# Editing an antibody Fv against a YHS domain-containing protein

The binder covers a stretch of loop and a neighbouring helix on its target, a YHS domain-containing protein from Verrucomicrobiota. The loop offers exposed backbone and an adjacent glutamate and lysine, while the helix presents a small nonpolar patch. All structures and binding effects described here are computed, with nothing measured.

Target: MKFLTLLATILAPLSLNAADAKPAYPLTTCLVSGEKLGGMGAPYVFTYEGREIQLCCEHCKATFEKNPAKYLKVLDNAGKTH

Starting design: VH: QVQLVQSGAEVKKPGSSVKVSCKASGGSLNDRNVSWVRQAPGQGLEWMGWIIPLLDLANYAQKFQGRVIITADESSNTAYMELNSLKSEDTAVYYCAKPDGYLYYSSSDDNYDAFNIWGQGTMVTVSS VL: DIVLTQTPLSLPVSLGDQASISCRSSQSLLDSYGNNYLHWYLQKPGQSPKLLIYKASNRFSGVPDRFSGSGSGTDFTLKISRVEAEDLGVYFCSQDLRIKRITFGAGTKLELK

Backbone model:
Amino acid sequence: MKFLTLLATILAPLSLNAADAKPAYPLTTCLVSGEKLGGMGAPYVFTYEGREIQLCCEHCKATFEKNPAKYLKVLDNAGKTH
Amino acid sequence: QVQLVQSGAEVKKPGSSVKVSCKASGGSLNDRNVSWVRQAPGQGLEWMGWIIPLLDLANYAQKFQGRVIITADESSNTAYMELNSLKSEDTAVYYCAKPDGYLYYSSSDDNYDAFNIWGQGTMVTVSS
Amino acid sequence: DIVLTQTPLSLPVSLGDQASISCRSSQSLLDSYGNNYLHWYLQKPGQSPKLLIYKASNRFSGVPDRFSGSGSGTDFTLKISRVEAEDLGVYFCSQDLRIKRITFGAGTKLELK
Repeated sequence: MKFLTLLATILAPLSLNAADAKPAYPLTTCLVSGEKLGGMGAPYVFTYEGREIQLCCEHCKATFEKNPAKYLKVLDNAGKTH
Repeated sequence: QVQLVQSGAEVKKPGSSVKVSCKASGGSLNDRNVSWVRQAPGQGLEWMGWIIPLLDLANYAQKFQGRVIITADESSNTAYMELNSLKSEDTAVYYCAKPDGYLYYSSSDDNYDAFNIWGQGTMVTVSS
Repeated sequence: DIVLTQTPLSLPVSLGDQASISCRSSQSLLDSYGNNYLHWYLQKPGQSPKLLIYKASNRFSGVPDRFSGSGSGTDFTLKISRVEAEDLGVYFCSQDLRIKRITFGAGTKLELK
């Protein structure tokens, strides 16, 4: 799904071209549960407002959606650290 | 190099509570899970729970549900473990411990969750 | 909870001996990506535990190469090719396949005969 990663984020085209950055998902853990991504089978992956989100399982999505700003801050901080 | 420094030893009576602190220096406490592990004299290690400070998310081992509260204070870079309704069998050394690094991968070979950073331990003695 | 069973509980040795410590898990510690979430720690007298081996077989930074870990799924082994005095203490295996279910083995005391 090259298009979704490369071209799916409006922010990525502002600073990058198609060949230069396909950042891996920055976190090793579920934003909602704290469990390891992959420990319960393949991560549940979806797009929220142009951003890729990975959770340990599908039922965590409802919790994410109750307060997305809380969890998106964590993703932003992971980007700022490196 | 992150270091974890814990509060000093405490002597408590049965039925009371204790709150142990774990202050990080040389790096942020917020970047990974911080666990509490205890060790009764002459016994093995027992995981009590963790907090992920950025998420304000704590989880507890079933044995300690209802008696332990783990919190963190971002401004002081300190985690806390409070154990309530103390009994003599709660006499132990209490450690805070965490993995090194960040919530993200810098490379696949650096991705480990094992506890490589440990506090010095806090002896809590519960006696009447 | 996932139970980790260490054998032996006490391992008397002479310096220079080879030592082998077993850790068996009540459930597989292998995730869907092929990682084994089994770690080994050494606790020397009066000290905090220190990480030796993570994910079954990876030596942590600064750990001598006389330490090696092996195994997969439910059966894991820590080996010391030639025991030195600084290796004496209690060895713990630990698992964190599910972070909410972190557990430790009971420990193996490596001590002089």

HC and LC denote the binder's heavy and light chains, numbered sequentially along each chain rather than by an antibody convention. Each trial is made from, and compared with, the best design so far.

## Trial 1: HC leucine 103 to tryptophan, LC arginine 98 to asparagine

With HC Trp103 and LC Asn98, the binder is predicted to bind more loosely. HC Leu103 makes a backbone hydrogen bond with target Thr28, and LC Arg98 forms a salt bridge with target Glu35. The variant has no reliable pose, so neither added bulk nor lost charge can be singled out. The starting design is retained.

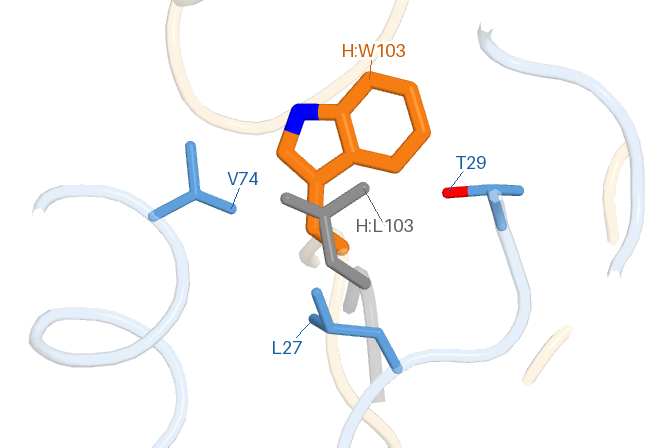
HC leucine 103 to tryptophan near target Leu27, Thr29 and Val74, with the old side chain gray, the new one orange and the target blue. Dashes in these pictures mark polar contacts in a single prediction; the text goes by what most predictions agree on, which may be fewer bonds.

## Trial 2: HC leucine 55 to tryptophan, HC tyrosine 105 to glutamine

This pair probably brings a loss in predicted affinity and is discarded. HC Leu55 rests against target Leu31 and Val74, while HC Tyr105 lies on target Thr28 and bonds backbone to backbone with Pro26. Tryptophan may be too large for the leucine's nonpolar site, but the variant's placement is too uncertain to tell.

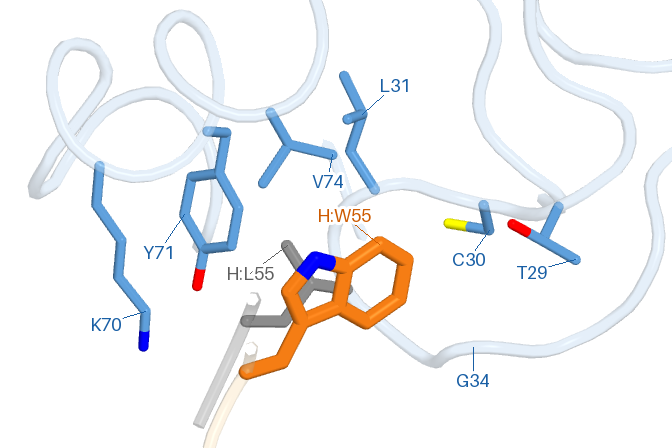
HC leucine 55 to tryptophan near target Leu31, Tyr71 and Val74.

## Trial 3: HC leucine 103 to serine, LC arginine 98 to serine, LC lysine 100 to threonine

With these edits, the binder may well bind less avidly, according to the prediction. Both basic LC residues lie against target Glu35, and their small, neutral replacements cannot complement its charge. That is a plausible cost, although HC 103 also changes and no dependable pose emerges. The edits are dropped.

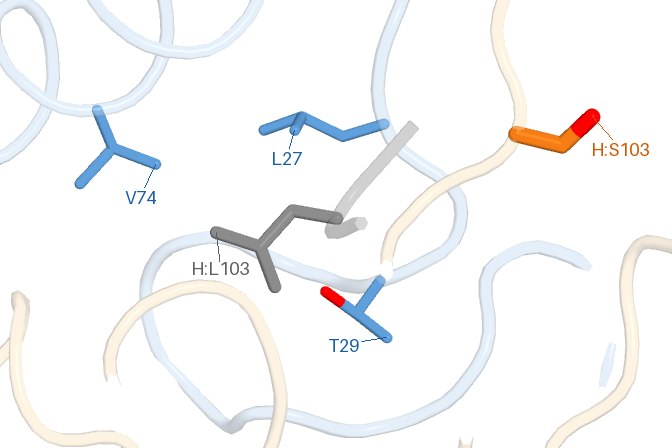
HC leucine 103 to serine, laid onto the earlier pose, near target Leu27, Thr29 and Val74.

## Trial 4: HC tyrosine 105 to lysine, HC asparagine 111 to aspartate

This variant is computed to be roughly affinity-preserving and is not adopted. HC Lys105 keeps the backbone bond with target Pro26 and the packing on Thr28, suggesting that neither needs an aromatic ring. HC 111 only grazes target Thr28, whether neutral or charged.

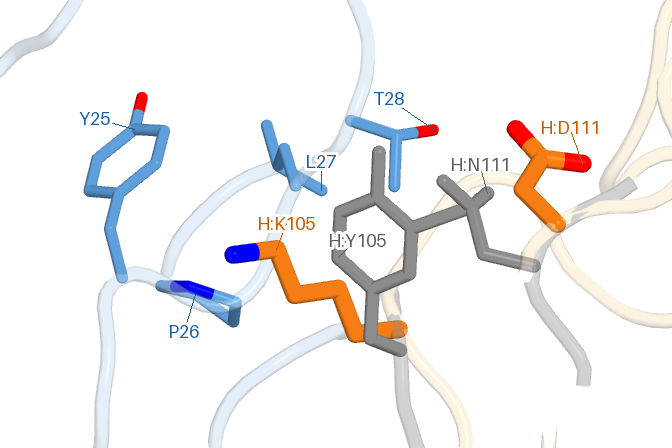
HC tyrosine 105 to lysine and asparagine 111 to aspartate near target Pro26 and Thr28.

## Trial 5: HC tyrosine 104 to leucine, LC arginine 98 to phenylalanine

Once these edits are introduced, the modelled interaction persists about unaltered. HC 104 gives up its packing on target Ala78 and His82. LC Phe98 loses the salt bridge to target Glu35 but stays against Met40, and LC Ile99 gains contact with target Gly34. The bridge therefore appears dispensable in this combination. The starting design remains the best so far.

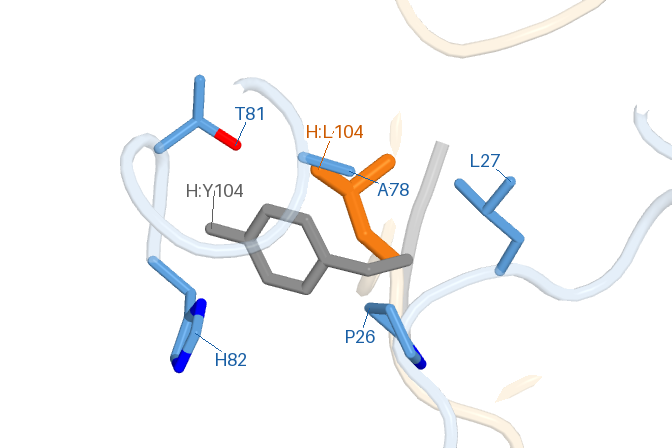
HC tyrosine 104 to leucine near target Pro26, Ala78 and His82.

## Trial 6: HC leucine 103 to glutamate, LC tyrosine 37 to leucine, LC isoleucine 99 to histidine

For this combination, the prediction is looser binding, and it is set aside. LC Tyr37 leans on target Lys36, and LC Ile99 meets target Glu35 through both packing and a backbone bond. These positions and HC 103 all touch the same loop, but without a trustworthy pose the cause is unresolved.

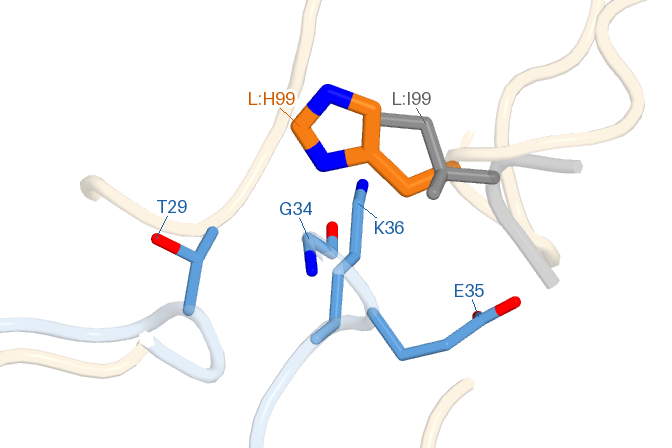
LC isoleucine 99 to histidine near target Gly34, Glu35 and Lys36.

## Trial 7: HC alanine 114 to glycine, LC tyrosine 37 to methionine

This pair probably brings a gain in predicted affinity and is carried forward. Flexible LC Met37 packs against target Lys36 as tyrosine does, while HC 114 makes no steady contact in either form. HC Trp50, LC Ser32 and LC Tyr33 gain packing on target Gly34, Gly41 and Leu37, respectively. Target Lys36 loses packing from HC Asp113 and a backbone bond from LC Asp96. The benefit may come from an indirect resettling of the loops.

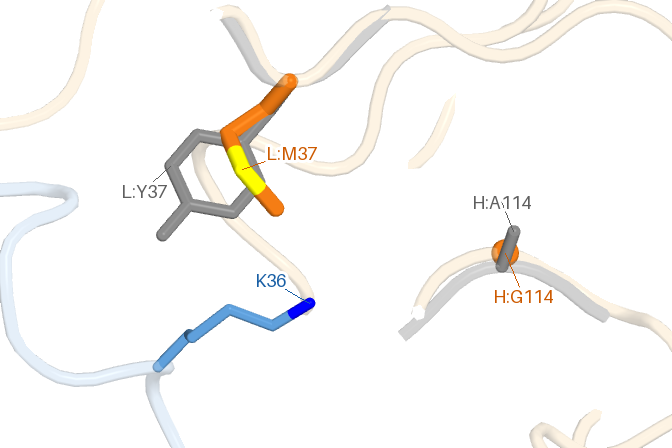
LC tyrosine 37 to methionine and HC alanine 114 to glycine near target Lys36, with the old binder laid onto the new pose.

## Trial 8: HC leucine 103 to isoleucine, LC tyrosine 33 to arginine, LC asparagine 35 to alanine

With these edits, the modelled binder may well hold the target less avidly. The pose shifts, and HC Ile103 trades its hydrogen bonds to target Thr28 for packing on His82. LC Arg33 loses the ring's packing on target Leu37 and Gly38, while LC 35 has only a marginal contact to lose. Loosening at both ends of the target loop may explain the result. None is kept.

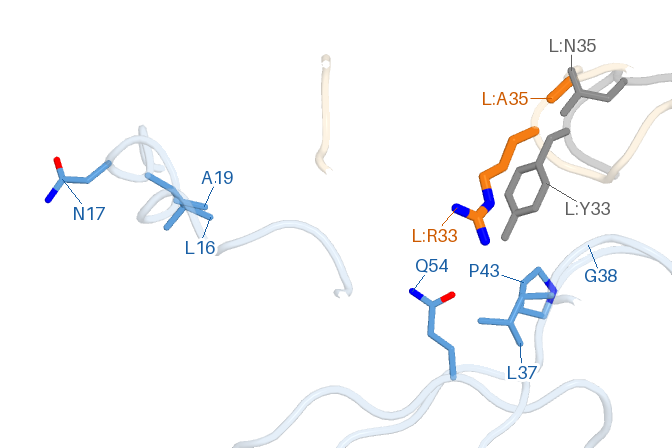
LC tyrosine 33 to arginine and asparagine 35 to alanine near target Ala19, Leu37, Gly38 and Gln54.

## Trial 9: LC methionine 37 to glutamate, LC isoleucine 99 to leucine

This variant is computed to be affinity-enhancing and becomes the best design so far. LC Glu37 retains the packing on target Lys36 and adds a salt bridge, a likely though unisolated source of the gain. LC Leu99 gives up target Gly34 but keeps its contacts with Glu35 and Lys36. LC Lys100 now also reaches target Ser33.

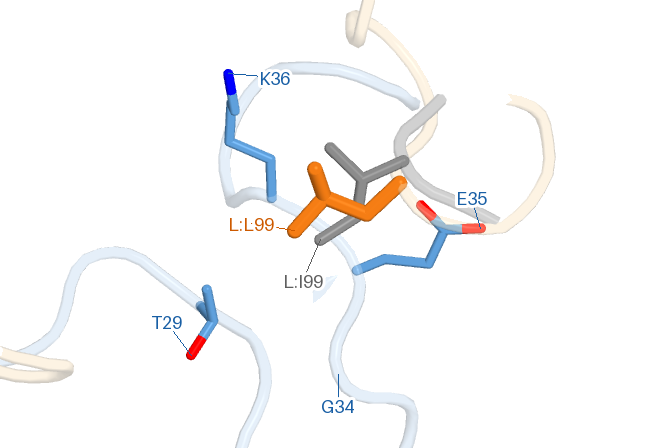
LC isoleucine 99 to leucine near target Gly34, Glu35 and Lys36.

## Trial 10: HC leucine 57 to lysine, HC leucine 103 to threonine, LC glutamate 37 to aspartate

Once these edits are introduced, the predicted interaction strengthens, and all are kept. The shorter LC Asp37 still bridges to target Lys36, and HC Lys57 still rests on target Ser33. The pose shifts: HC Thr103 leaves target Thr28 and Thr29, and HC Leu55 and Tyr104 lose some packing. In exchange, HC Asn30 and Leu54 make backbone hydrogen bonds to target Asn77 and Lys73, respectively. This new grip on the helix may outweigh the losses.

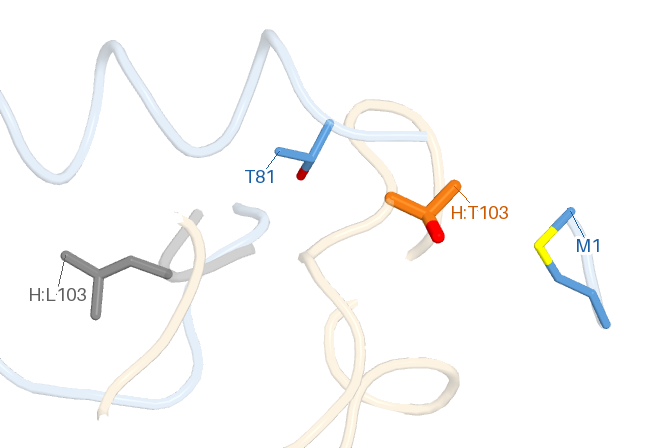
HC leucine 103 to threonine near target Met1 and Thr81, with the old binder laid onto the new pose.

## Trial 11: HC aspartate 31 to serine, LC serine 32 to aspartate, LC leucine 99 to phenylalanine

For this set, the prediction is far looser binding, and it is rejected. HC Asp31 only brushes target Asn77, but LC Ser32 bonds backbone to backbone with target Gly38, and LC Leu99 fits against target Thr29, Glu35 and Lys36. Added charge or bulk could disrupt these close fits, though no reliable pose is available to show it.

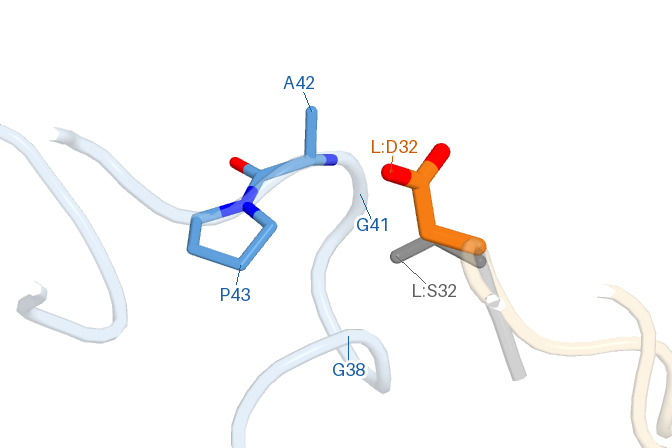
LC serine 32 to aspartate near target Gly38, Gly41 and Pro43.

## Trial 12: HC tyrosine 104 to glycine, HC tyrosine 112 to histidine

This pair probably yields a gain in predicted affinity and is carried forward. HC Gly104 forfeits the ring's packing on target Pro23 and Gly79, and HC 112 only skims target Thr28 before and after. LC Lys100 gains a backbone bond to target Glu35, while LC Arg98 leaves that residue and HC Leu54 loses its bond to target Lys73. These contacts do not clearly explain the gain; glycine may let the HC loop settle more easily.

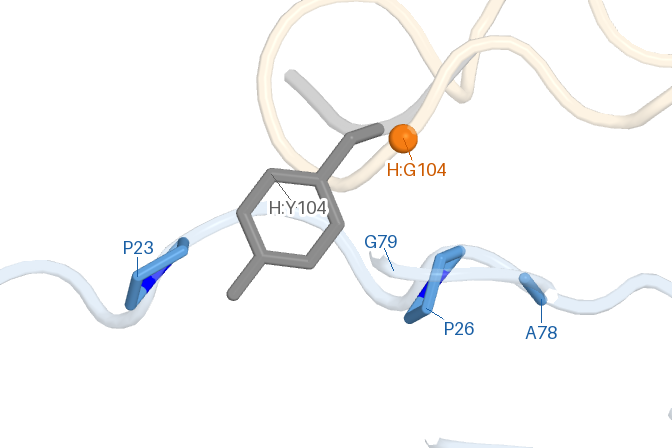
HC tyrosine 104 to glycine near target Pro23, Pro26, Ala78 and Gly79.

## Trial 13: HC aspartate 31 to glutamate, LC serine 32 to arginine, LC leucine 97 to histidine

With these edits, the binder may well bind far less avidly, according to the prediction. HC Glu31 stays peripheral, but LC Arg32 loses the backbone bond with target Gly38, and LC His97 leaves target Gly39. HC Tyr102 also loses its hydrogen bonds to target Thr28 and its packing on Ala78. The glycine-rich stretch may accommodate large polar replacements poorly. The edits are discarded.

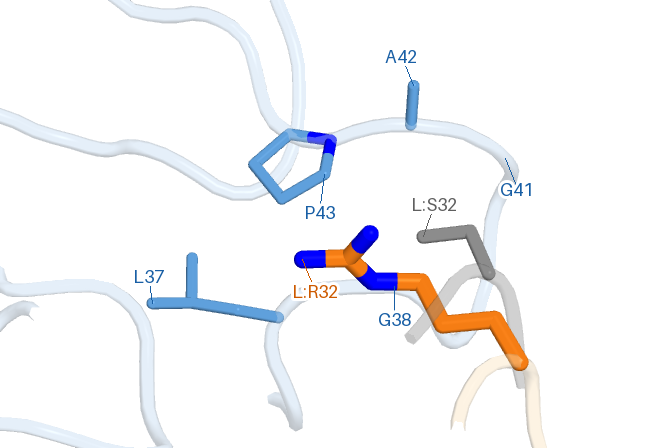
LC serine 32 to arginine near target Gly38, Gly41 and Pro43.

## Trial 14: LC tyrosine 33 to serine, LC leucine 97 to glutamine, LC lysine 100 to tyrosine

This variant is computed to be strongly affinity-lowering and is not kept. LC Tyr33 spans target Leu37, Gly38 and Pro43 and hydrogen-bonds to Gln54, whereas serine makes no lasting contact. LC Gln97 stays on target Gly39, and LC Tyr100 adds contacts with target Ser33, but LC Asp96 and Leu99 each lose some packing. Removing the ring at LC 33 is the likeliest cost, although it is not isolated.

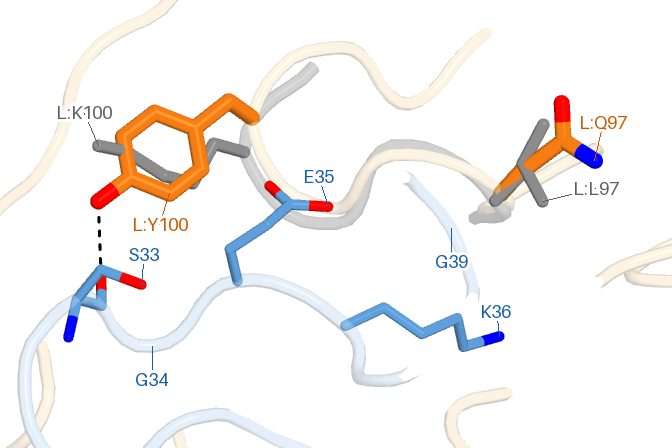
LC lysine 100 to tyrosine and leucine 97 to glutamine near target Ser33, Glu35 and Gly39.

## Trial 15: HC glycine 104 to tyrosine, LC tyrosine 33 to asparagine, LC lysine 100 to threonine

Once these edits are introduced, the modelled interaction weakens, so they are dropped. LC Asn33 bonds to the backbone of target Leu37 and Gly38 but loses Pro43 and Gln54. LC Thr100 still hydrogen-bonds to target Glu35. The restored HC Tyr104 makes only glancing contacts, and HC Tyr102 and Asp113 each lose a bond to target Thr28. New backbone bonds, here and elsewhere, apparently fail to compensate.

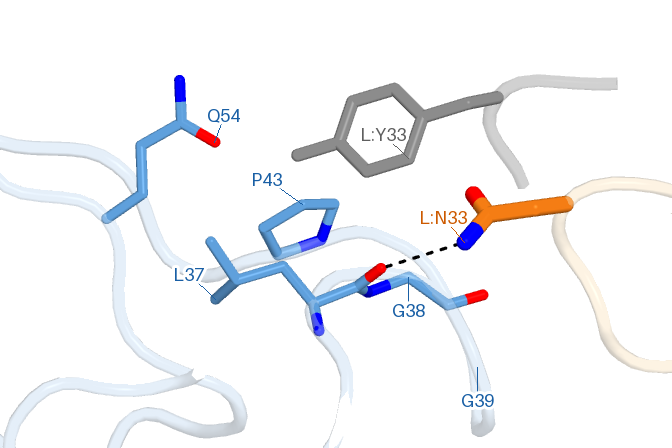
LC tyrosine 33 to asparagine near target Leu37, Gly38, Pro43 and Gln54.

## Trial 16: HC arginine 32 to alanine, HC leucine 54 to tyrosine

For this pair, the prediction is much looser binding, and it is rejected. HC Ala32 loses a faint contact with target Thr28, and HC Tyr54 keeps target Val74 but loses Asn77. The pose shifts, taking HC Leu55 off target Lys70 and Val74. The larger ring may displace its neighbour from the helix, though losing the arginine could also matter.

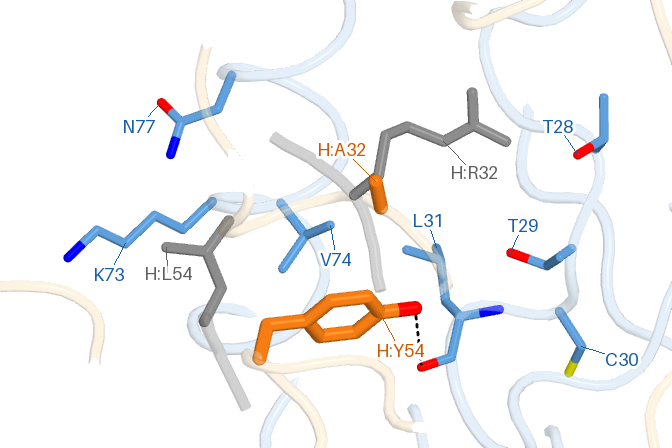
HC leucine 54 to tyrosine and arginine 32 to alanine near target Thr28, Val74 and Asn77.

## Trial 17: HC glycine 104 to tyrosine, HC asparagine 111 to tyrosine

This pair probably brings a large loss in predicted affinity and is discarded. HC Tyr111 keeps the hydrogen bond to the target Pro26 backbone and adds packing on Pro26 and Thr28. HC Tyr104 scarcely reaches the target, and LC Leu99 loses target Thr29. The contacts do not explain so large a drop, although both trials that restore HC Tyr104 fare worse.

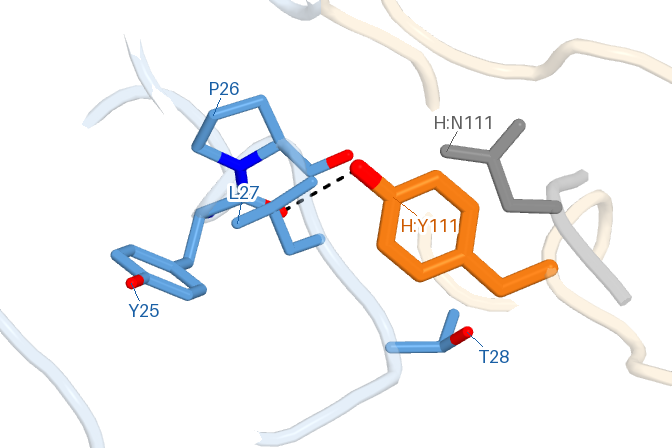
HC asparagine 111 to tyrosine near target Pro26 and Thr28.

## The resulting design

The best design overall comes from trial 12, with a confidently modelled interface and far stronger predicted binding than the start. It carries HC Lys57, Thr103, Gly104, His112 and Gly114, with LC Asp37 and Leu99.

Final design: VH: QVQLVQSGAEVKKPGSSVKVSCKASGGSLNDRNVSWVRQAPGQGLEWMGWIIPLLDKANYAQKFQGRVIITADESSNTAYMELNSLKSEDTAVYYCAKPDGYTGYSSSDDNHDGFNIWGQGTMVTVSS VL: DIVLTQTPLSLPVSLGDQASISCRSSQSLLDSYGNNDLHWYLQKPGQSPKLLIYKASNRFSGVPDRFSGSGSGTDFTLKISRVEAEDLGVYFCSQDLRLKRITFGAGTKLELK

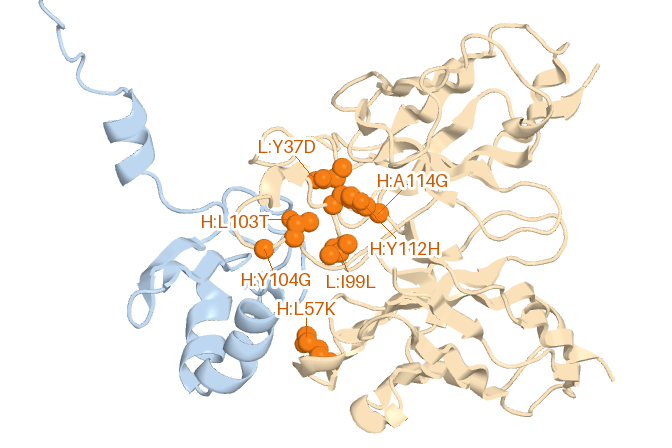
The final complex, with the target pale blue, the binder pale orange and side chains that differ from the start as orange spheres.

## What this target wants from a binder

The predictions favor acidic side chains around target Lys36, supplied by LC Asp37, LC Asp96 and HC Asp113. Along the same loop, they favor leucine at LC 99 against target Glu35 and Lys36, a small serine at LC 32 beside target Gly38, and tyrosine at LC 33, whose ring and hydroxyl can serve target Pro43 and Gln54 together. HC Tyr102 similarly combines packing with hydrogen bonds at target Thr28. On the helix, the leucines at HC 54 and 55 suit the patch around target Val74.

Because every trial combines edits, these preferences are inferences. The predictions argue against aromatic bulk at HC 54 and 55, charge at LC 32, replacing LC Tyr33, and returning tyrosine to HC 104 once glycine is in place.